Designing a nanobody against a YbaB/EbfC family protein

The chemical problem at this site is one of mixed surfaces. The target, a YbaB/EbfC family nucleoid-associated protein from Glycomyces, presents helices and loops where nonpolar side chains lie close to charged ones. A binder has to cover the oily patches without cutting a charge off from both water and a partner.

Target sequence: MSEDSAEEMRGKAKAIERIAVELRAEAISEGGAVRVVAGAADSIWELDLRLNAFELSGVELGELIVETIKDANRKAGAEMAEQAGQIMGREISPESFDGTPERIEREEEQR

Starting nanobody (VHH): EVQLVESGGGVVQPGGSLRLSCVASRIITDKSIFAWYRQTPGNQRDWLATIVSDEFILYADSVKGRFTVSRDNAKNTVYLQMNSLRPEDTALYYCRDIAYPYWGQGTLVTVSS

Structure prediction before any mutation:
């Protein structure tokens, strides 16, 4: 019935919302100096630095943090794509949830 | 923290069209997921649409075919294009980044003769 179809779409929308709120992905730099936990939509929930992080210069540490954030965001995007795809009943490209570079994300090789 | 400001509401006659805007306080990306809702007095907010990506948009049956969600990341803006408006579409309309539990003030749409 039409009403059952409407409830299905609302259920999918709620499931997407739950994933977007609860999803977390972790990245840890080589050597363990930097740990980042990211969520959906470029959210950053945790940034942990171990003592060996402070053996780096400020510039080196900043670059490592940015790299680790990019890794965490990439993992979060891939996980979001997988779970959203299961809810939608079809595959969703991880590139739809990359999030890191804004502009021309679809054909990144060209940019 | 992402704050969203809705605008573009107004009074329109049945069968008319209106485009609502939702401007984000921070840069939005293709990873951002937005949803539109509406609310009439005495009722809970009713879900209308969710844009998961430009290629994956969910619509409630009540608005499918009449409403279209889109976004322009360069302007930090999400749009709701509303066509073939009916009196029952009269409501306060909200947008939300669904990763965050914040609501704006909404924008009022009135469909009446």
């Amino acid at each position: 019935m039409s009403e059952d179809s409407a409830e299905e779409m609302r259920g999918k929308a709620k499931a997407i919302e739950r994933i977007a709120v609860e999803l977390r992905a972790e990245a840890i730099s080589e050597g363990g100096a930097v740990r980042v936990v990211a969520g959906a939509a470029d959210s950053i929930w945790e940034l942990d630095l171990r003592l060996n992080a402070f053996e780096l210069s400020g510039v080196e540490l900043g670059e490592l943090i940015v790299e680790t954030i990019k890794d965490a965001n990439r993992k979060a995007g891939a996980e979001m794509a997988e779970q959203a795809g299961q809810i939608m009943g079809r595959e969703i490209s991880p590139e739809s949830f990359d999030g890191t570079p804004e502009r021309i994300e679809r054909e990144e090789e060209q940019r | 923290e992402v704050q969203l400001v809705e605008s573009g509401g107004g009074v329109v006659q049945p069968g008319g069209s209106l485009r609502l805007s939702c401007v984000a306080s921070r840069i939005i990306t293709d990873k951002s997921i937005f949803a539109w809702y509406r609310q009439t007095p005495g009722n809970q907010r009713d879900w209308l649409a969710t844009i998961v990506s430009d290629e994956f948009i969910l619509y409630a049956d009540s608005v499918k075919g009449r409403f279209t969600v889109s976004r322009d990341n360069a302007k930090n803006t999400v749009y709701l294009q509303m066509n073939s408006l009916r009196p029952e579409d009269t409501a306060l309309y909200y947008c939300r980044d669904i990763a965050y539990p914040y609501w704006g003030q909404g924008t009022l749409v009135t469909v009446s003769s």

All structures and outcomes here are computed predictions, and none has been checked by experiment. Residues are numbered sequentially along each chain, without an antibody numbering scheme. Every mutation is in the binder, and each mutant is compared with the template, the best design up to that point.

1. Would you expect S53→G + L58→N to loosen this binder's hold on the target? Prediction: Yes, it loosens greatly. Both positions are in CDR2. In the template, S53 only grazes target S96, while L58 rests against target K12, A13 and M88. The mutant cannot be placed reliably, so its contacts are unknown. A polar amide may suit that largely nonpolar patch poorly, but glycine could also unsettle the loop.

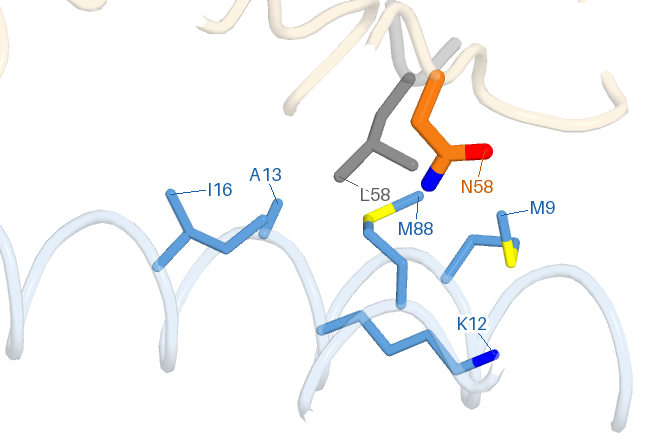
L58→N near target M9, K12, A13, I16 and M88, with the old side chain gray, the new one orange and target residues blue. These views use one predicted model apiece and draw its polar contacts as dashes; the text counts only contacts that most of the models share.

2. What is your verdict on E55→Q + L58→G: a help, a hindrance, or neither? Prediction: A major hindrance, leaving no dependable binding geometry. E55 in CDR2 makes a backbone hydrogen bond with target R90, which glutamine could in principle keep. Glycine removes the whole side chain that meets target K12, A13 and M88, making it the likelier culprit, though the mutations are not separated.

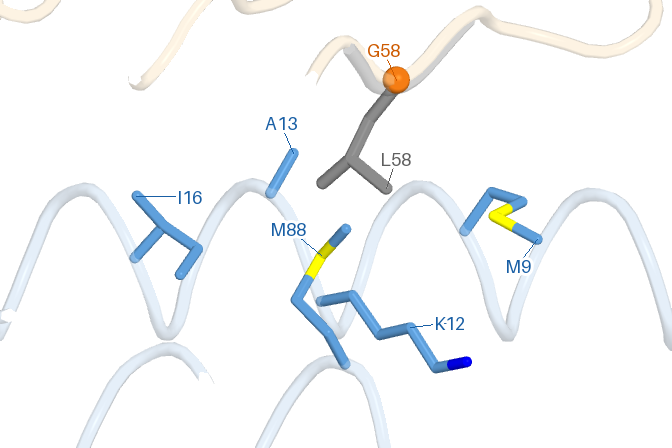
L58→G, laid onto the template's pose, near target M9, K12, A13, I16 and M88.

3. Briefly: Y59→W + I98→A and binding? Prediction: No real effect, so the template stays. In CDR2, tryptophan skims target M9 just as tyrosine does. In CDR3, I98 lies against target I16, E17 and A20, whereas alanine reaches only E17. Binder T50 gains a hydrogen bond to that glutamate, which may offset the lost nonpolar contact.

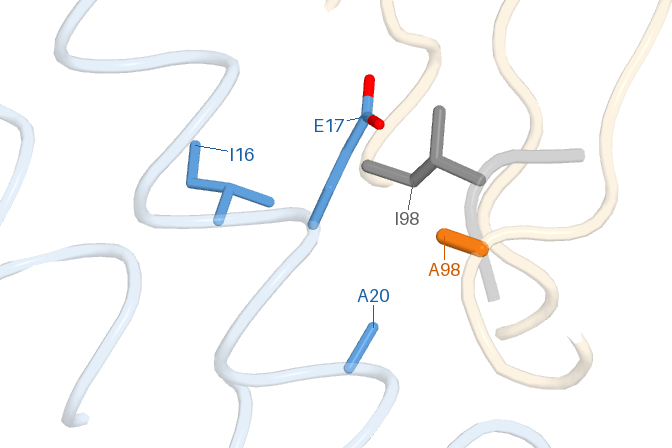
I98→A beside target I16, E17 and A20.

4. Would you expect S53→T to weaken the hold? Prediction: No, it tightens it. Serine at this CDR2 position hardly reaches target S96, but threonine settles against target F97. It keeps the hydroxyl and adds a methyl group, which plausibly gives the aromatic ring a small nonpolar partner. This mutant becomes the template.

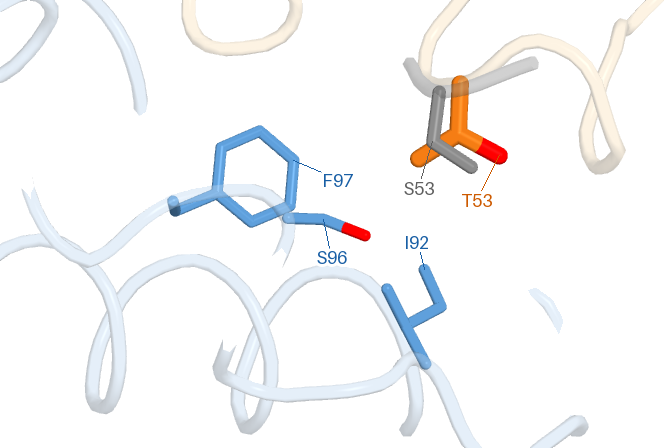
S53→T near target I92, S96 and F97.

5. Is A99→G a help, a hindrance, or neither? Prediction: A hindrance. The methyl group of A99 in CDR3 sits against target A20, while glycine only brushes target A20, V21 and W45. Binder L58 gains target M9, but binder I33 loses target I16 and F97, and binder I98 also loses I16. The missing methyl and a more flexible loop may together disturb the neighboring contacts.

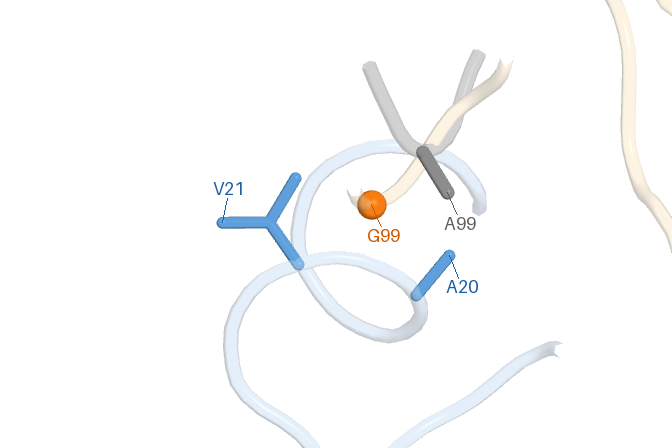
A99→G beside target A20 and V21.

6. In short: V52→Q + L58→E and binding? Prediction: Severely impairs it, and no trustworthy complex emerges. In the template, these CDR2 side chains cover nonpolar surface, V52 at target I16 and L58 at target K12, A13 and M88. Glutamate might seem a match for the lysine, but putting an amide and a charge here probably costs more in lost hydration than it returns.

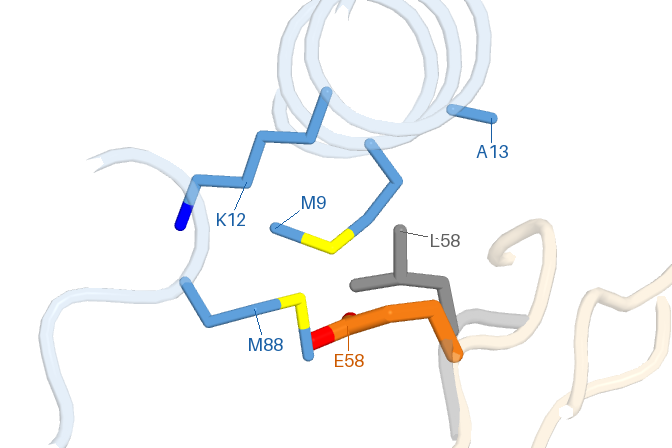
L58→E, laid onto the template's pose, near target M9, K12, A13 and M88.

7. Should T50→L + Y59→M loosen the binder's grip? Prediction: Yes, sharply, and the mutant finds no convincing position on the target. These CDR2 residues make only glancing contact in the template, T50 with target A13 and Y59 with target M9. Such light contacts do not explain the result. Crowding by leucine or a change in the binder's own structure is possible.

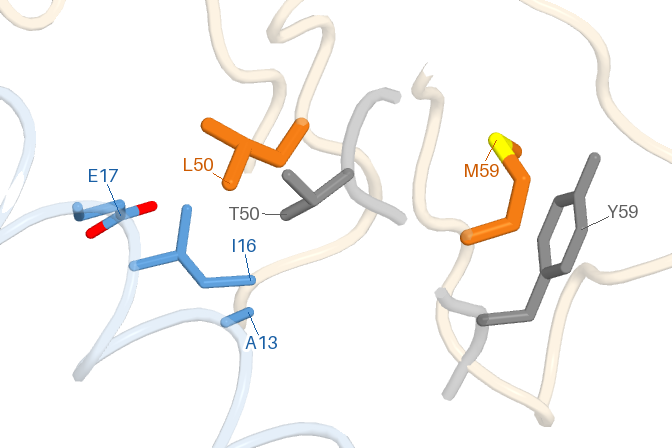
T50→L + Y59→M, with target A13, I16 and E17.

8. Your verdict on V52→T + L58→Y: help, hindrance, or neither? Prediction: A serious hindrance, with the mutant's placement left uncertain. Threonine keeps valine's shape but brings a hydroxyl to the position facing target I16. Tyrosine puts a large ring where leucine fits against target K12, A13 and M88. Unwelcome polarity, excess bulk or both could be responsible.

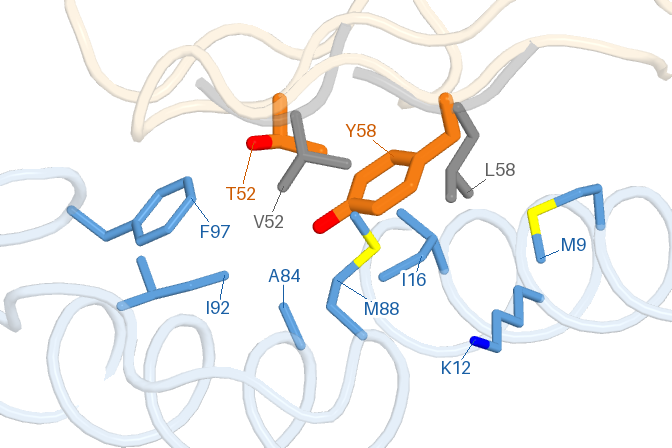
V52→T + L58→Y, laid onto the template's pose, near target M9, K12, I16, A84, M88, I92 and F97.

9. Briefly: I33→F + A99→V and binding? Prediction: Impairs it. I33 in CDR1 touches target I16 and F97, while phenylalanine keeps F97, gives up I16 and reaches A20, A40 and M80. Valine at 99 trades target A20 for A40 and A41. Binder T53, F56 and L58 pick up contacts, but L58 loses target K12, and binder I98 loses target I16 and A20. The larger side chains seem to rearrange the fit without improving it.

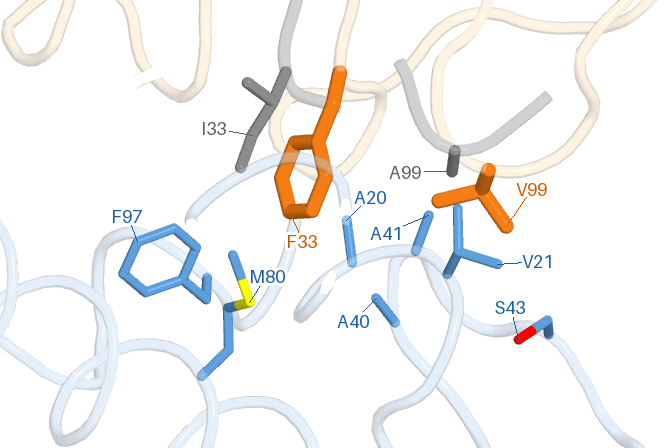
I33→F + A99→V among target A20, V21, A40, A41, S43, M80 and F97.

10. Would you expect K31→G to loosen the hold? Prediction: No, the hold is about the same, and the template is kept. K31 in CDR1 forms a salt bridge with target D42 and lies along target F97, D98 and G99. Glycine merely skims target A41, S96, F97 and G99. The lysine's contacts may be worth little once the cost of immobilizing and partly dehydrating it is paid.

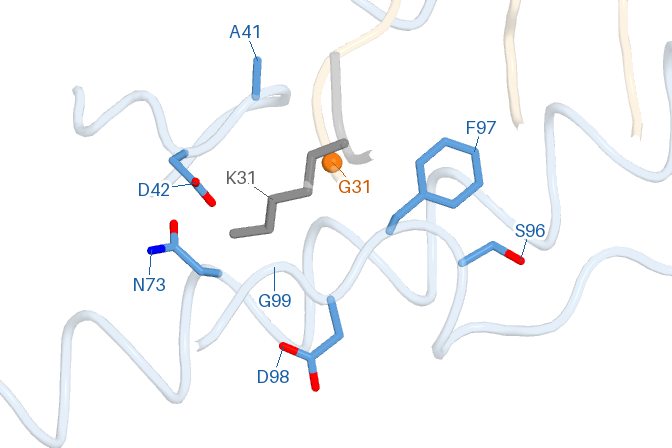
K31→G near target A41, D42, N73, S96, F97, D98 and G99.

11. Does K31→Q + L58→V count as a help, a hindrance, or neither? Prediction: A large hindrance, with no credible bound arrangement. Glutamine cannot keep the salt bridge to target D42, though glycine manages without it. That casts suspicion on valine, which is nonpolar but shorter than leucine and branched nearer the backbone, and may fit target K12, A13 and M88 badly. Neither mutation is tested alone.

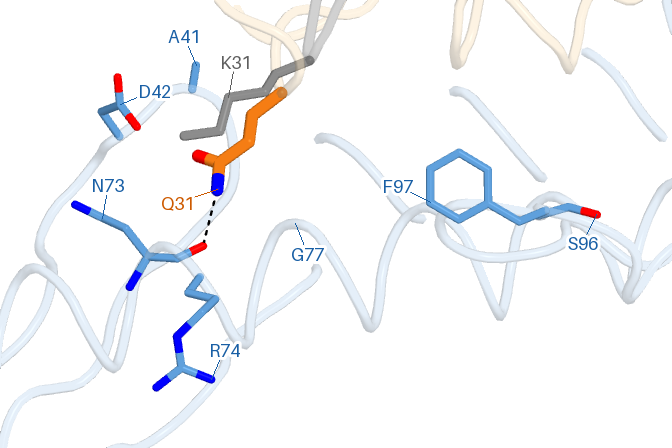
K31→Q near target A41, D42, N73, R74, G77, S96 and F97.

12. L58→R + R96→S and binding? Prediction: Impairs it heavily, and where the mutant would sit is unclear. Serine removes the salt bridge between R96 in CDR3 and target E17. Arginine at 58 brings a positive charge to the patch formed by target K12, A13 and M88, where the lysine could repel it. Either change might be enough.

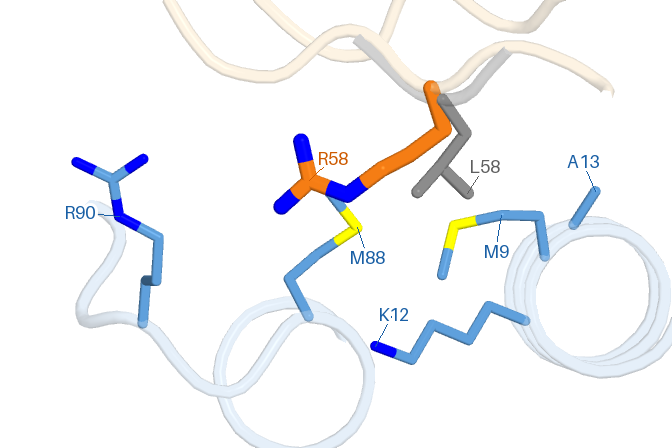
L58→R, laid onto the template's pose, near target M9, K12, A13, M88 and R90.

13. Would V52→K weaken the grip? Prediction: Yes, drastically, so that no reliable complex is modelled. Here the loss belongs to position 52 alone. Valine meets target I16, and a long, charged lysine is probably hard to accommodate in such nonpolar surroundings. The earlier glutamine and threonine mutants fit this reading, although each also changes L58.

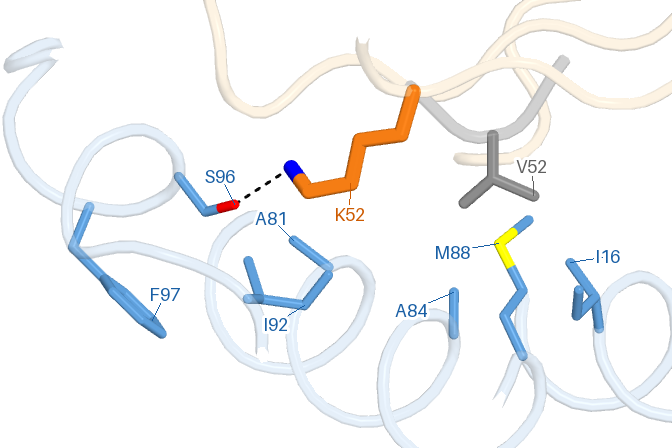
V52→K near target I16, A81, A84, M88, I92, S96 and F97.

14. How would you judge K31→R + F56→L: help, hindrance, or neither? Prediction: A help. Arginine keeps the salt bridge to target D42, lies against target N73 and F97, and hydrogen-bonds to the backbone of target N73, F97 and D98. Leucine at 56 in CDR2 retains target M88 and I92 but lets go of R90. Elsewhere, binder T29 gains a hydrogen bond to target D42, binder D30 and L58 reach target G99 and M9 respectively, and binder I33 loses target I16. Arginine's broad hydrogen-bonding head is a plausible reason for the gain, but the credit stays with the pair, and both mutations enter the template.

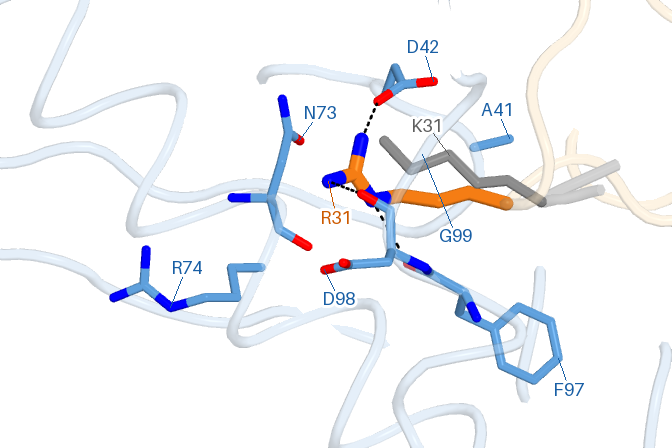
K31→R near target A41, D42, N73, R74, F97, D98 and G99.

15. Briefly: L58→P + P101→E and binding? Prediction: Improves it. L58 spans target M9, K12, A13, I16 and M88, whereas proline keeps only M88. In CDR3, P101 has no lasting contact, but glutamate lies against target V21. The binder shifts, so that its R31 reaches target G77, its V52 target M80 and its L56 target A84. R31 loses target F97, and binder D30 loses target G99. Moving a rigid proline out of one loop and into another may allow a better overall seating, though neither mutation can be credited separately. Both are carried forward.

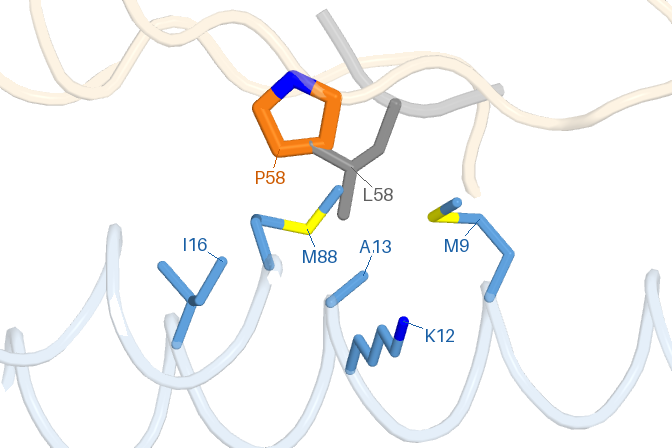
L58→P near target M9, K12, A13, I16 and M88.

16. Would you expect L56→I to loosen the hold? Prediction: No, it is essentially unchanged, and leucine stays. Leucine touches target A84 and M88, while isoleucine keeps only A84. The two are alike in size and oiliness, which suggests that this CDR2 position tolerates some variation in nonpolar shape.

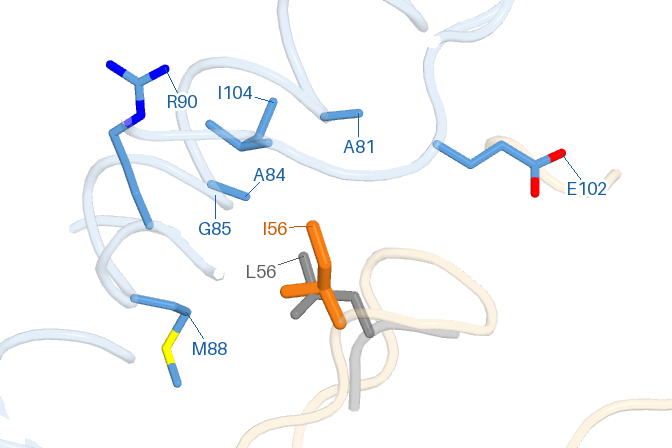
L56→I near target A81, A84, G85, M88 and R90.

17. Your verdict on R31→H + E55→W: help, hindrance, or neither? Prediction: A severe hindrance. Arginine pairs with target D42 and rests on target N73 and G77. Histidine touches target A41, D42 and N73, but offers D42 a hydrogen bond in place of the salt bridge. Tryptophan at 55 finds no stable partner, where glutamate grazes target R90. Binder D61 also loses its hydrogen bond to the target A6 backbone, and binder Y100 loses its contact with target A41 and its bond to the S43 backbone. The damage appears to spread across the interface and could start from either mutation.

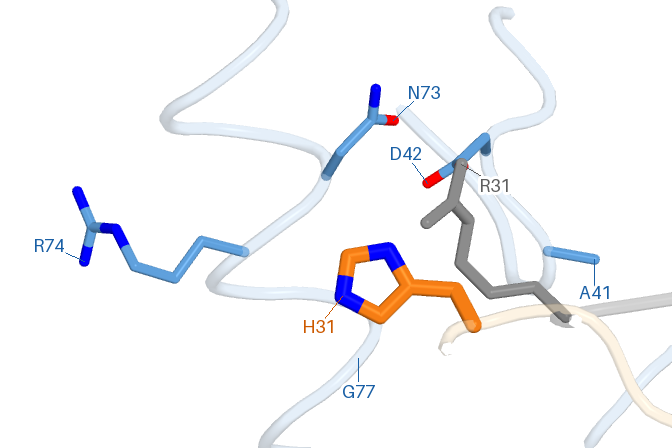
R31→H near target A41, D42, N73, R74 and G77.

18. In short: R31→I and binding? Prediction: Greatly impairs it, and the mutant has no well-defined place on the target. Isoleucine can neither pair with target D42 nor match arginine's reach along target N73 and G77. Since glycine is tolerated in an earlier template, lost charge may be only part of the cause. A branched, oily group may crowd this polar spot, or the shifted binder may depend more on arginine.

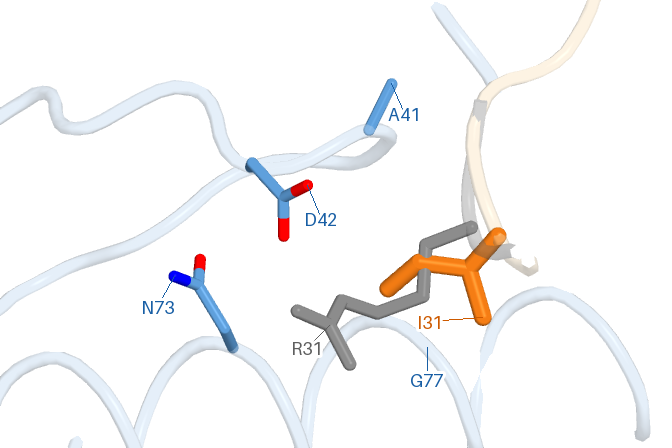
R31→I, laid onto the template's pose, near target A41, D42, N73 and G77.

The best design overall is mutant 15, which carries K31→R + S53→T + F56→L + L58→P + P101→E. It is predicted to bind far better than the starting nanobody, and its interface is modelled with confidence.

Final sequence: EVQLVESGGGVVQPGGSLRLSCVASRIITDRSIFAWYRQTPGNQRDWLATIVTDELIPYADSVKGRFTVSRDNAKNTVYLQMNSLRPEDTALYYCRDIAYEYWGQGTLVTVSS

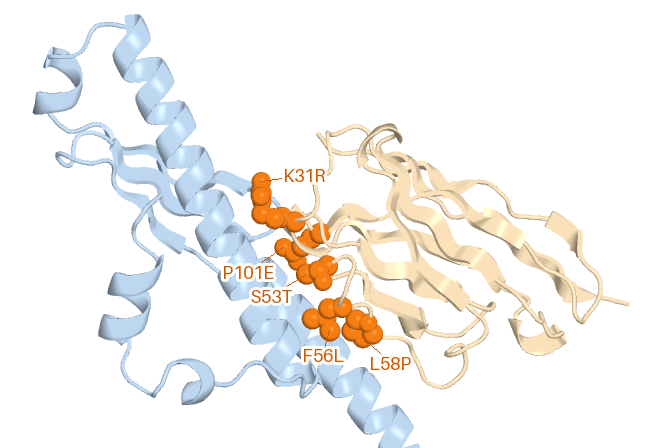
The whole final complex, with the target pale blue, the binder pale orange and side chains that differ from the start as orange spheres.

The predictions favor a binder that partners the target's charges and covers its nonpolar helical surface. Target D42 takes binder R31, supported by a hydrogen bond from T29. Target E17 takes binder R96 and Y37, and target R10 takes binder D46. Framework residues W47 and D61 hold the target's first helix, while binder Y100 bonds to the backbone of target A41 and S43. Of these positions, only 31 is tested by single mutations.

Around target M80, A84 and M88, the models favor moderate-sized nonpolar side chains: binder I33, V52, leucine or isoleucine at 56, and proline at 58 when accompanied by E101. Alanine is preferred at binder 99. Threonine at 53 helps when introduced, although it has no clear contact in the final complex.

The predictions argue against lysine at binder 52, isoleucine at 31 and glycine at 99. Paired mutations also counsel caution with other polar groups at 52, extra bulk at 33 and 99, and T50→L + Y59→M. Every replacement of L58 other than proline appears in a mutant predicted to bind far worse, though always alongside another mutation.